Engineer: The target is a cytochrome c domain-containing protein from Pseudomonadota: MKQNTIWGVFLLTLSALLSACGNASAPPPSPAELAQVAALRPSDARLLAIYERTCVNCHAHIESKAPLTGLARDWKPRLDKGMNTLLANTKHGIGAMPAMGFCADCSDEELTGLIAFMSTPKAEQ

The starting nanobody, numbered sequentially along its chain, is: QVQLQESGGGLVQAGGSLRLSCTTSGFGYSLLSLSWFRQAPGEEREFVGRIKTQILRTRYADSVKGRFTISRDNAKNTFYLQMNSLKTEDTAVYYCAAKSVFNDEDYWGQGTQVTVSS

Here is the predicted structure of the unmutated complex.
Amino acid sequence: MKQNTIWGVFLLTLSALLSACGNASAPPPSPAELAQVAALRPSDARLLAIYERTCVNCHAHIESKAPLTGLARDWKPRLDKGMNTLLANTKHGIGAMPAMGFCADCSDEELTGLIAFMSTPKAEQ
Amino acid sequence: QVQLQESGGGLVQAGGSLRLSCTTSGFGYSLLSLSWFRQAPGEEREFVGRIKTQILRTRYADSVKGRFTISRDNAKNTFYLQMNSLKTEDTAVYYCAAKSVFNDEDYWGQGTQVTVSS
Repeated sequence: MKQNTIWGVFLLTLSALLSACGNASAPPPSPAELAQVAALRPSDARLLAIYERTCVNCHAHIESKAPLTGLARDWKPRLDKGMNTLLANTKHGIGAMPAMGFCADCSDEELTGLIAFMSTPKAEQ
Repeated sequence: QVQLQESGGGLVQAGGSLRLSCTTSGFGYSLLSLSWFRQAPGEEREFVGRIKTQILRTRYADSVKGRFTISRDNAKNTFYLQMNSLKTEDTAVYYCAAKSVFNDEDYWGQGTQVTVSS
């Protein structure tokens, strides 16, 4: 009766969880959203140069699991922590995000500008 | 410390042109957007236009589309509002407002008076 019956009940409850999958889980980005992520670039020439040699390699590719440039649902939870926290995390590294975003010579101002660019929702652009 | 200063207001005849300036200081790359607002006597402050500084994207109120243009000179830390085909309805105090990534509230200049005579 014991564990095998319990595991059978878990499989049935997993089926019920599929019925509840309509809760707030976000769908993957559409092809149109991914195309916009890939195309967005900073207008400032210095930030553009840094973005293209470092940030874009992760933040423009869904397979990297980094927050995607200009995608509001990726950036809102991070912005809710405050810009000073985002800057500190970038400088020290967090998870798979390397320290300084691989830009050892970037100033705080340049990192701030890059974060501001990537975290600005496409709808506001 | 951040600052905004408008200039270039004055008296102009209807159909004429005027260029306003907004000089910014202390923002650097933290500046998210620069907006222009206006307020006529006895009316609420009205949005005129905005430029997103990260991607150089502009947006305008319907009442000024095609007549007003926002531009930027990074070397001078200055934004411009080019106002063409002016109407008497454009008479107002014009303000620039800046949004920083560090602050939810906008920073405001003191305003510059534009008067369009018929």

Analyst: Every structure and binding outcome here comes from prediction, not measurement.

Engineer: What does F102A do, in the binder's CDR3?

Analyst: The candidate is predicted to bind far more weakly. Phe102 rests against the target's Met83, Asn84 and Thr112, all in helices, and with alanine no reliable pose emerges. A methyl group is probably too small to cover that patch.

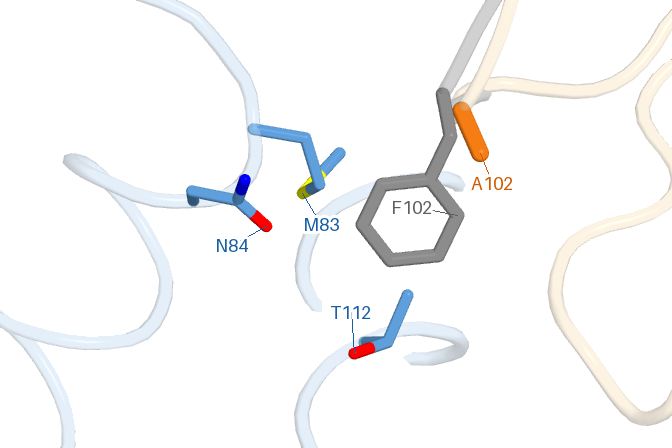
F102A beside target Met83, Asn84 and Thr112, with the old side chain gray, the new one orange and the target's residues blue. In every panel, a dashed line is a polar contact in that particular model; the description keeps to bonds found in a majority of the models.

Engineer: What about Y29F+F102H, in CDR1 and CDR3?

Analyst: The modelled interface deteriorates sharply, leaving the binder's placement uncertain. In the parent, Tyr29 hydrogen-bonds to target Asp44 and lies against Leu47, Glu109, Glu110 and Gly113. Phenylalanine lacks its hydroxyl, while histidine brings a more polar ring toward target Met83. Either substitution could be responsible.

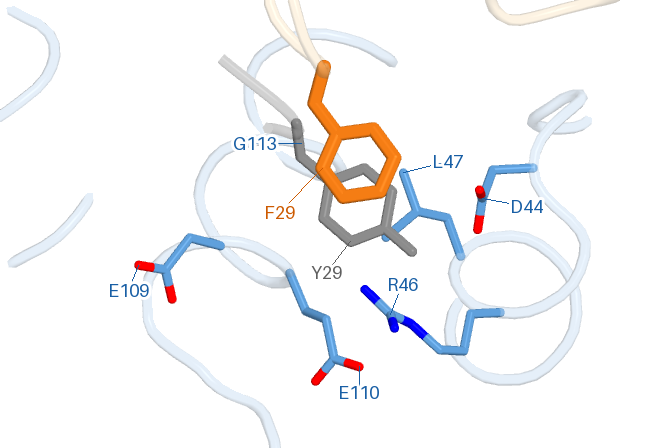
Y29F with target Asp44, Leu47, Glu109 and Glu110.

Engineer: How does R57S fare in CDR2?

Analyst: It is predicted to bind more tightly and becomes the parent. Arg57 touches target Gln125 and hydrogen-bonds to its backbone, but also sits near the like charge of target Lys122. Serine makes no lasting contact. Elsewhere, binder Lys52 gains a hydrogen bond to the backbone of target Pro121, while Ile55 loses touch with target Gln125 and Phe102 with target Asn84. Relief of charge repulsion and the new bond plausibly outweigh those losses.

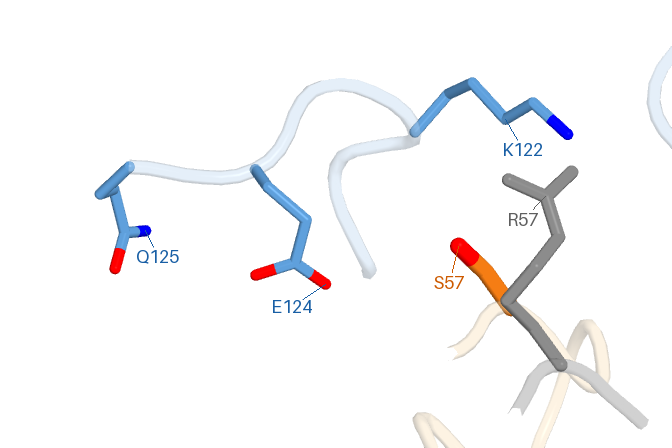
R57S with target Lys122, Glu124 and Gln125.

Engineer: With Ser57 carried forward, what comes of Y29S+S33A in CDR1?

Analyst: The pair is computed to be highly unfavorable, with no dependable pose. Serine keeps a hydroxyl at position 29 but probably cannot span the space the ring fills between target Asp44 and Gly113. Binder Ser33 has no stable target contact, though an effect on the loop's shape cannot be excluded.

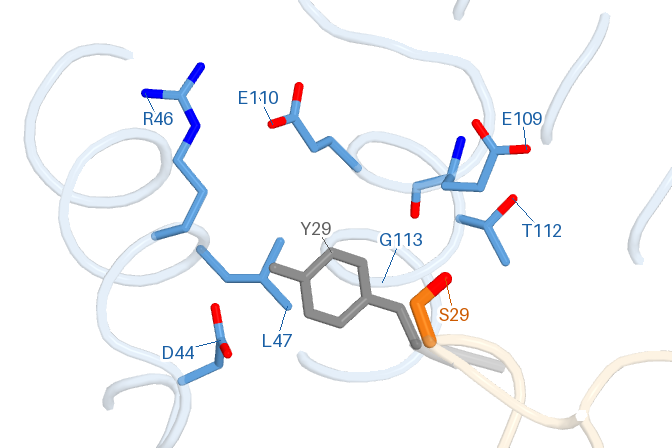
Y29S laid onto the parent's pose, with target Asp44, Leu47, Glu109 and Gly113.

Engineer: And Y29D+I55L, across CDR1 and CDR2?

Analyst: This is predicted to be very harmful, and the binder finds no clear position. Aspartate would replace the ring with a negative charge among the target's Asp44, Glu109 and Glu110. Leucine shifts the branch point of Ile55, which leans on target Phe117 and Lys122. Their effects cannot be separated here.

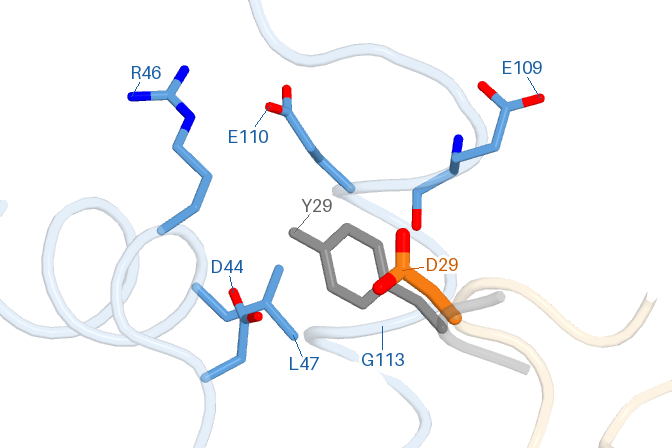
Y29D laid onto the parent's pose, with target Asp44, Glu109 and Glu110.

Engineer: What happens with I55L+F102P?

Analyst: Binding is predicted to be much weaker, again without a trustworthy pose. Proline removes the ring that meets target Met83 and Thr112 and may distort CDR3. Leucine might fit target Phe117 less well, but both candidates containing it also carry a drastic substitution, so its own cost is unknown.

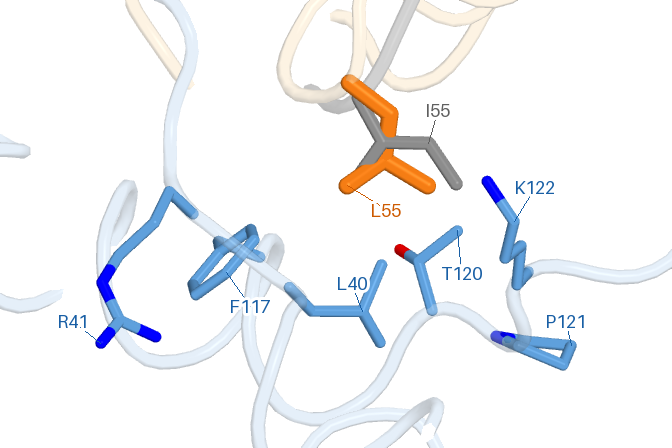
I55L with target Phe117, Thr120, Pro121 and Lys122.

Engineer: What does Q54Y do in CDR2?

Analyst: The modelled interface deteriorates greatly. Gln54 hydrogen-bonds through its backbone to target Ser43, in a loop, and also contacts the helix at Ala116 and Phe117. Tyrosine gives no settled pose, which suggests that a bulky, rigid ring does not fit between those parts of the target.

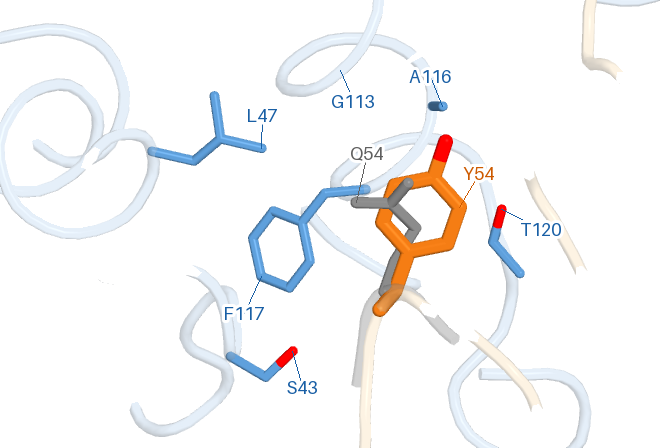
Q54Y with target Ser43, Ala116 and Phe117.

Engineer: How about Y29K, a positive charge in CDR1?

Analyst: It is computed to be strongly unfavorable. Lysine might seem suited to the target's Asp44, Glu109 and Glu110, yet no convincing complex forms. A flexible charged chain apparently cannot replace tyrosine's broad contact, which also takes in target Leu47 and Gly113.

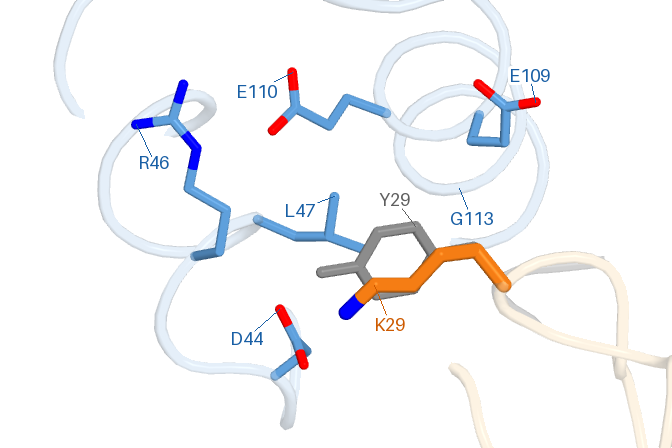
Y29K laid onto the parent's pose, with target Asp44, Leu47, Glu109 and Glu110.

Engineer: And the opposite charge, Y29E?

Analyst: That candidate is also predicted to bind far more weakly, and its placement is unresolved. Glutamate would face the same acidic target residues and may be repelled. Since both charges fare badly, losing the tyrosine is the simpler shared explanation.

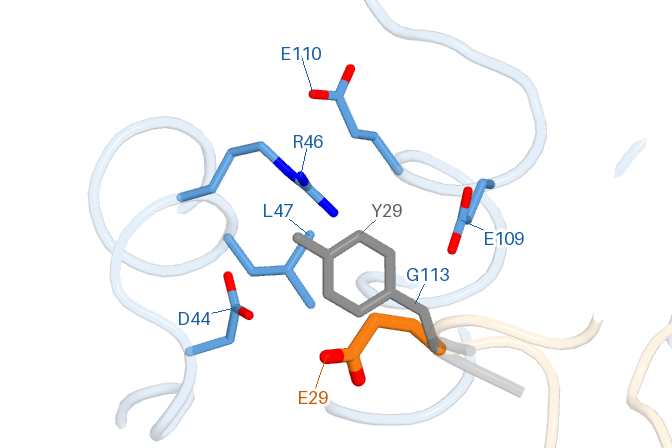
Y29E with target Asp44, Arg46, Glu109 and Glu110.

Engineer: What is the result of I55D in CDR2?

Analyst: It is predicted to be severely harmful. Isoleucine offers a nonpolar surface to target Phe117 and Lys122, whereas aspartate yields no reliable pose. Any attraction to the lysine probably fails to repay the cost of putting a charge against the phenylalanine.

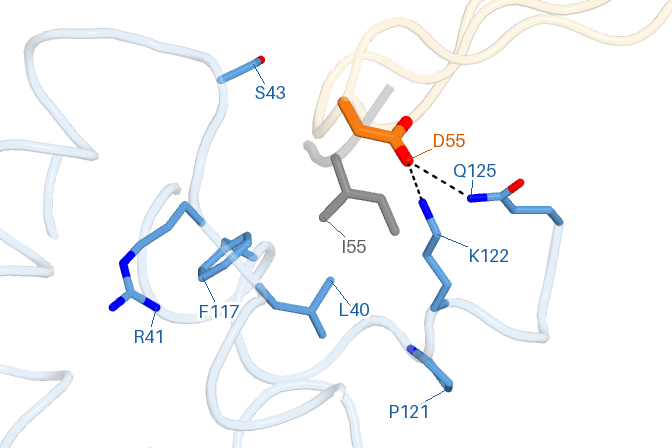
I55D with target Arg41, Phe117 and Lys122.

Engineer: What about Q54V, one position earlier?

Analyst: Predicted binding is much weaker. Valine keeps the backbone hydrogen bonds with target Ser43 and the contact with Phe117, but no longer reaches Ala116. Binder Leu32 also loses target Ala116, Leu56 loses target Ser43, and Lys52 loses its bond to target Pro121. New contacts, from Lys52 to target Glu124 and Ile55 to target Gln125, do not compensate. Glutamine's long, slender side chain seems to help seat the surrounding interface.

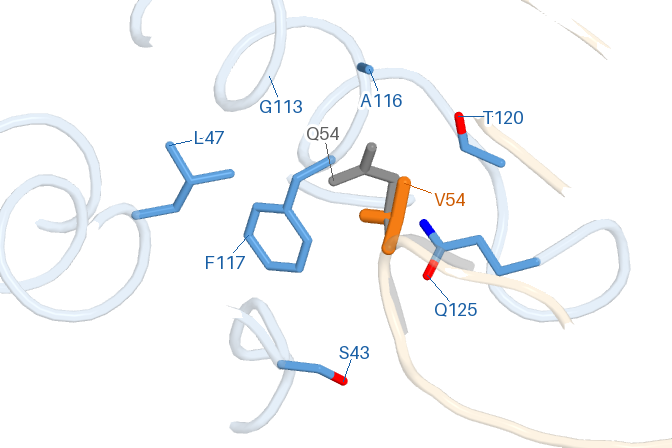
Q54V with target Ser43, Ala116, Phe117 and Gln125.

Engineer: How does V101M do in CDR3?

Analyst: The modelled interface deteriorates badly. Val101 nestles against target Met83 and Ala116, and methionine leaves the binder without a defined pose. Both side chains are hydrophobic, so the likely problem is extra length in a tight space.

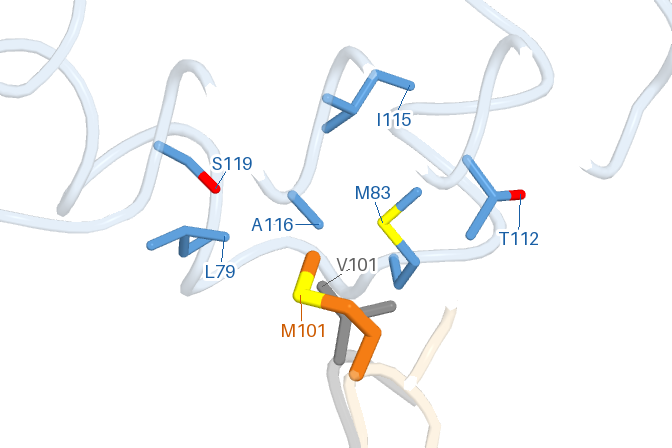
V101M with target Leu79, Met83, Ile115 and Ala116.

Engineer: What does the combination Y29S+Q54Y give?

Analyst: It is computed to be very unfavorable, with no credible pose. It removes the ring beside target Asp44 and Leu47 while adding one near Ala116 and Phe117. Q54Y alone already causes a large predicted loss, so this says little about serine itself.

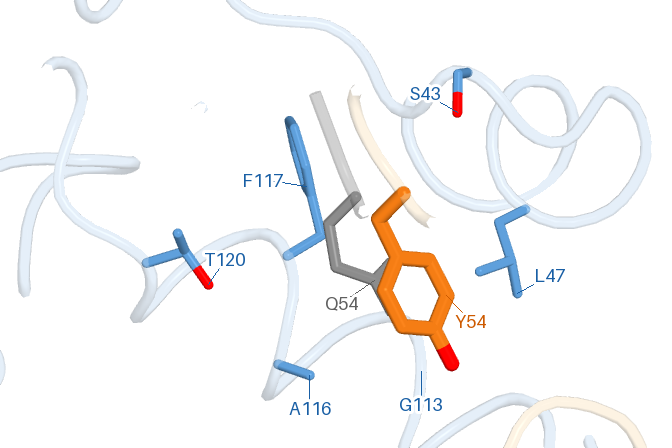
Q54Y with target Ser43, Leu47, Ala116 and Phe117.

Engineer: And F102L, back in CDR3?

Analyst: It is predicted to be harmless but no real gain, so the parent keeps Phe102. Leucine only grazes target Met83 and Thr112, where phenylalanine sits snugly. Set beside the alanine result, this suggests that a sizeable hydrophobic side chain suffices without being aromatic.

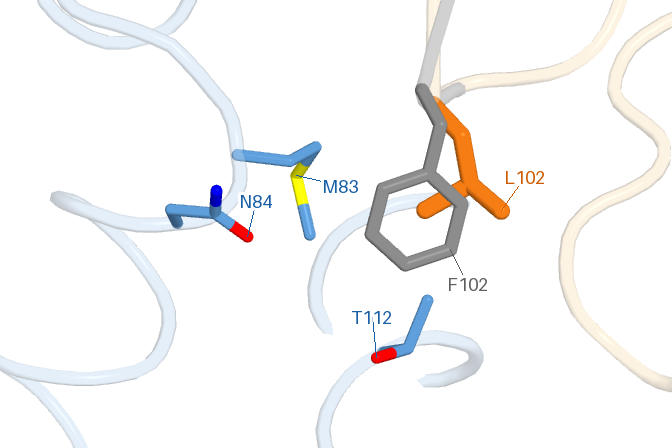
F102L with target Met83, Asn84 and Thr112.

Engineer: What follows from S57D+V101F, in CDR2 and CDR3?

Analyst: The candidate is predicted to bind far more weakly and has no well-defined placement. Phenylalanine may overfill valine's space against target Met83 and Ala116, as methionine seems to. Ser57 has no persistent contact to lose, but adding a charge there could also contribute.

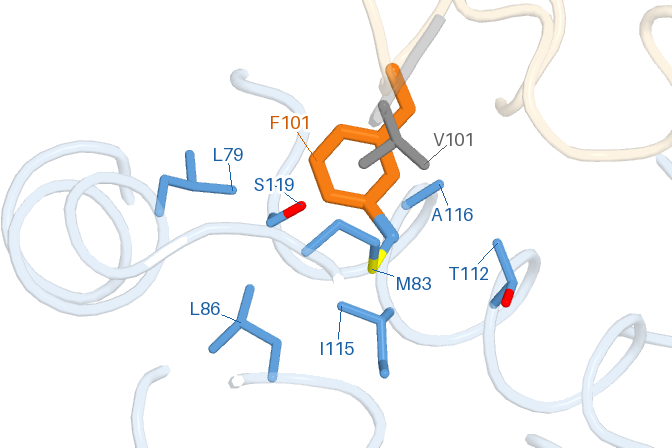
V101F with target Leu79, Met83, Thr112 and Ala116.

Engineer: What about T53V+F102Y, in the same two loops?

Analyst: The modelled interface improves, and this candidate becomes the parent. Tyr102 keeps the contacts with target Met83 and Thr112 and adds a hydrogen bond to Thr112. Val53 retains threonine's hydrogen bond to target Ser43, since it is made by the binder's backbone. Lys76, in the binder's framework, also gains a salt bridge with target Asp44. The added hydroxyl is a plausible contributor, but neither substitution appears alone, so the credit belongs to the pair.

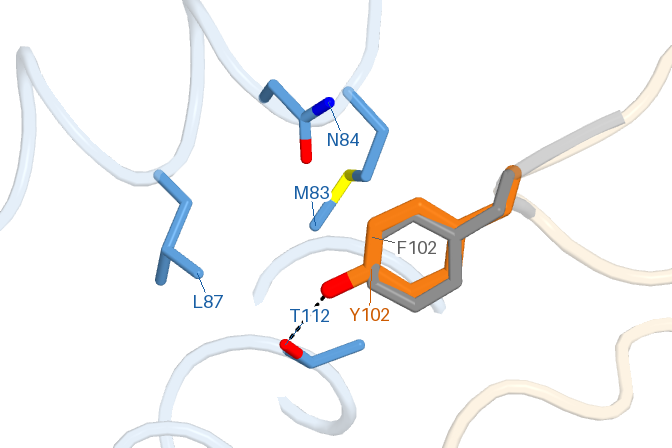
F102Y with target Met83, Asn84, Leu87 and Thr112.

Engineer: On that parent, what does I55G do in CDR2?

Analyst: It is predicted to be very harmful. Ile55 now lies against target Phe117, Thr120 and Lys122, whereas glycine merely brushes Gln125. Binder Lys52 loses its hold on target Thr120 and Pro121, and Leu32 loses target Ala116. Binder Gln54 and Ser57 pick up target Gln125, and Tyr102 meets target Asn84, but these gains apparently cannot replace isoleucine's hydrophobic bulk.

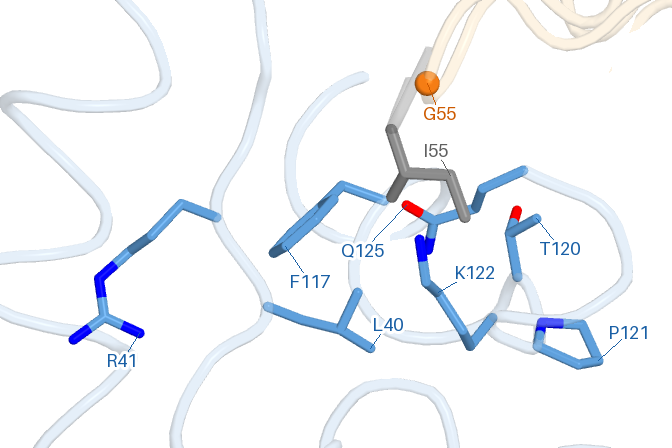
I55G with target Phe117, Thr120, Lys122 and Gln125.

Engineer: Which candidate ranks best overall?

Analyst: The one carrying T53V+R57S+F102Y. It is predicted to bind much more tightly than the start, though its modelled interface is only moderately certain. Its sequence is: QVQLQESGGGLVQAGGSLRLSCTTSGFGYSLLSLSWFRQAPGEEREFVGRIKVQILSTRYADSVKGRFTISRDNAKNTFYLQMNSLKTEDTAVYYCAAKSVYNDEDYWGQGTQVTVSS

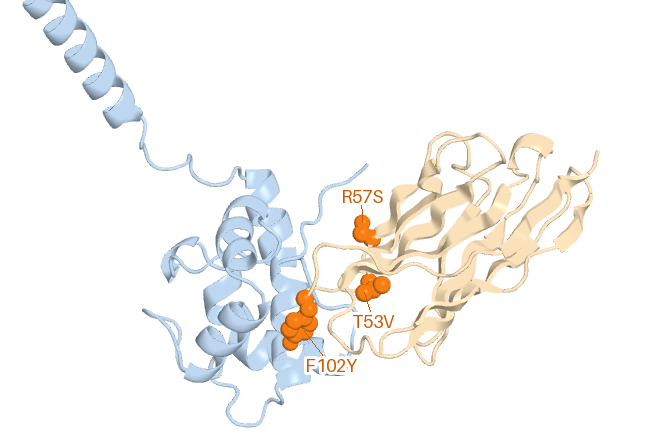
The whole final complex, with the target pale blue, the binder pale orange and the side chains of T53V+R57S+F102Y as orange spheres.

Engineer: What does this target want from a binder?

Analyst: The predictions favor tyrosine at binder position 29, combining a broad ring with a hydrogen bond to target Asp44. In CDR2, they favor backbone bonds from positions 53 and 54 to target Ser43, a slender glutamine at 54 reaching target Ala116, and hydrophobic isoleucine at 55 against target Phe117. Small, neutral serine is preferred to arginine at 57, near target Lys122. In CDR3, they favor compact valine at 101 and a large, mostly nonpolar side chain at 102 over target Met83 and Thr112, with tyrosine in the best candidate. Binder Leu32, Lys52 and Lys76 add supporting contacts, though none is varied.

The predictions argue against either charge at 29, tyrosine or valine at 54, aspartate or glycine at 55, extra bulk at 101 and alanine at 102. They favor keeping the close fit at those positions while easing like-charge contacts and adding polar bonds around them.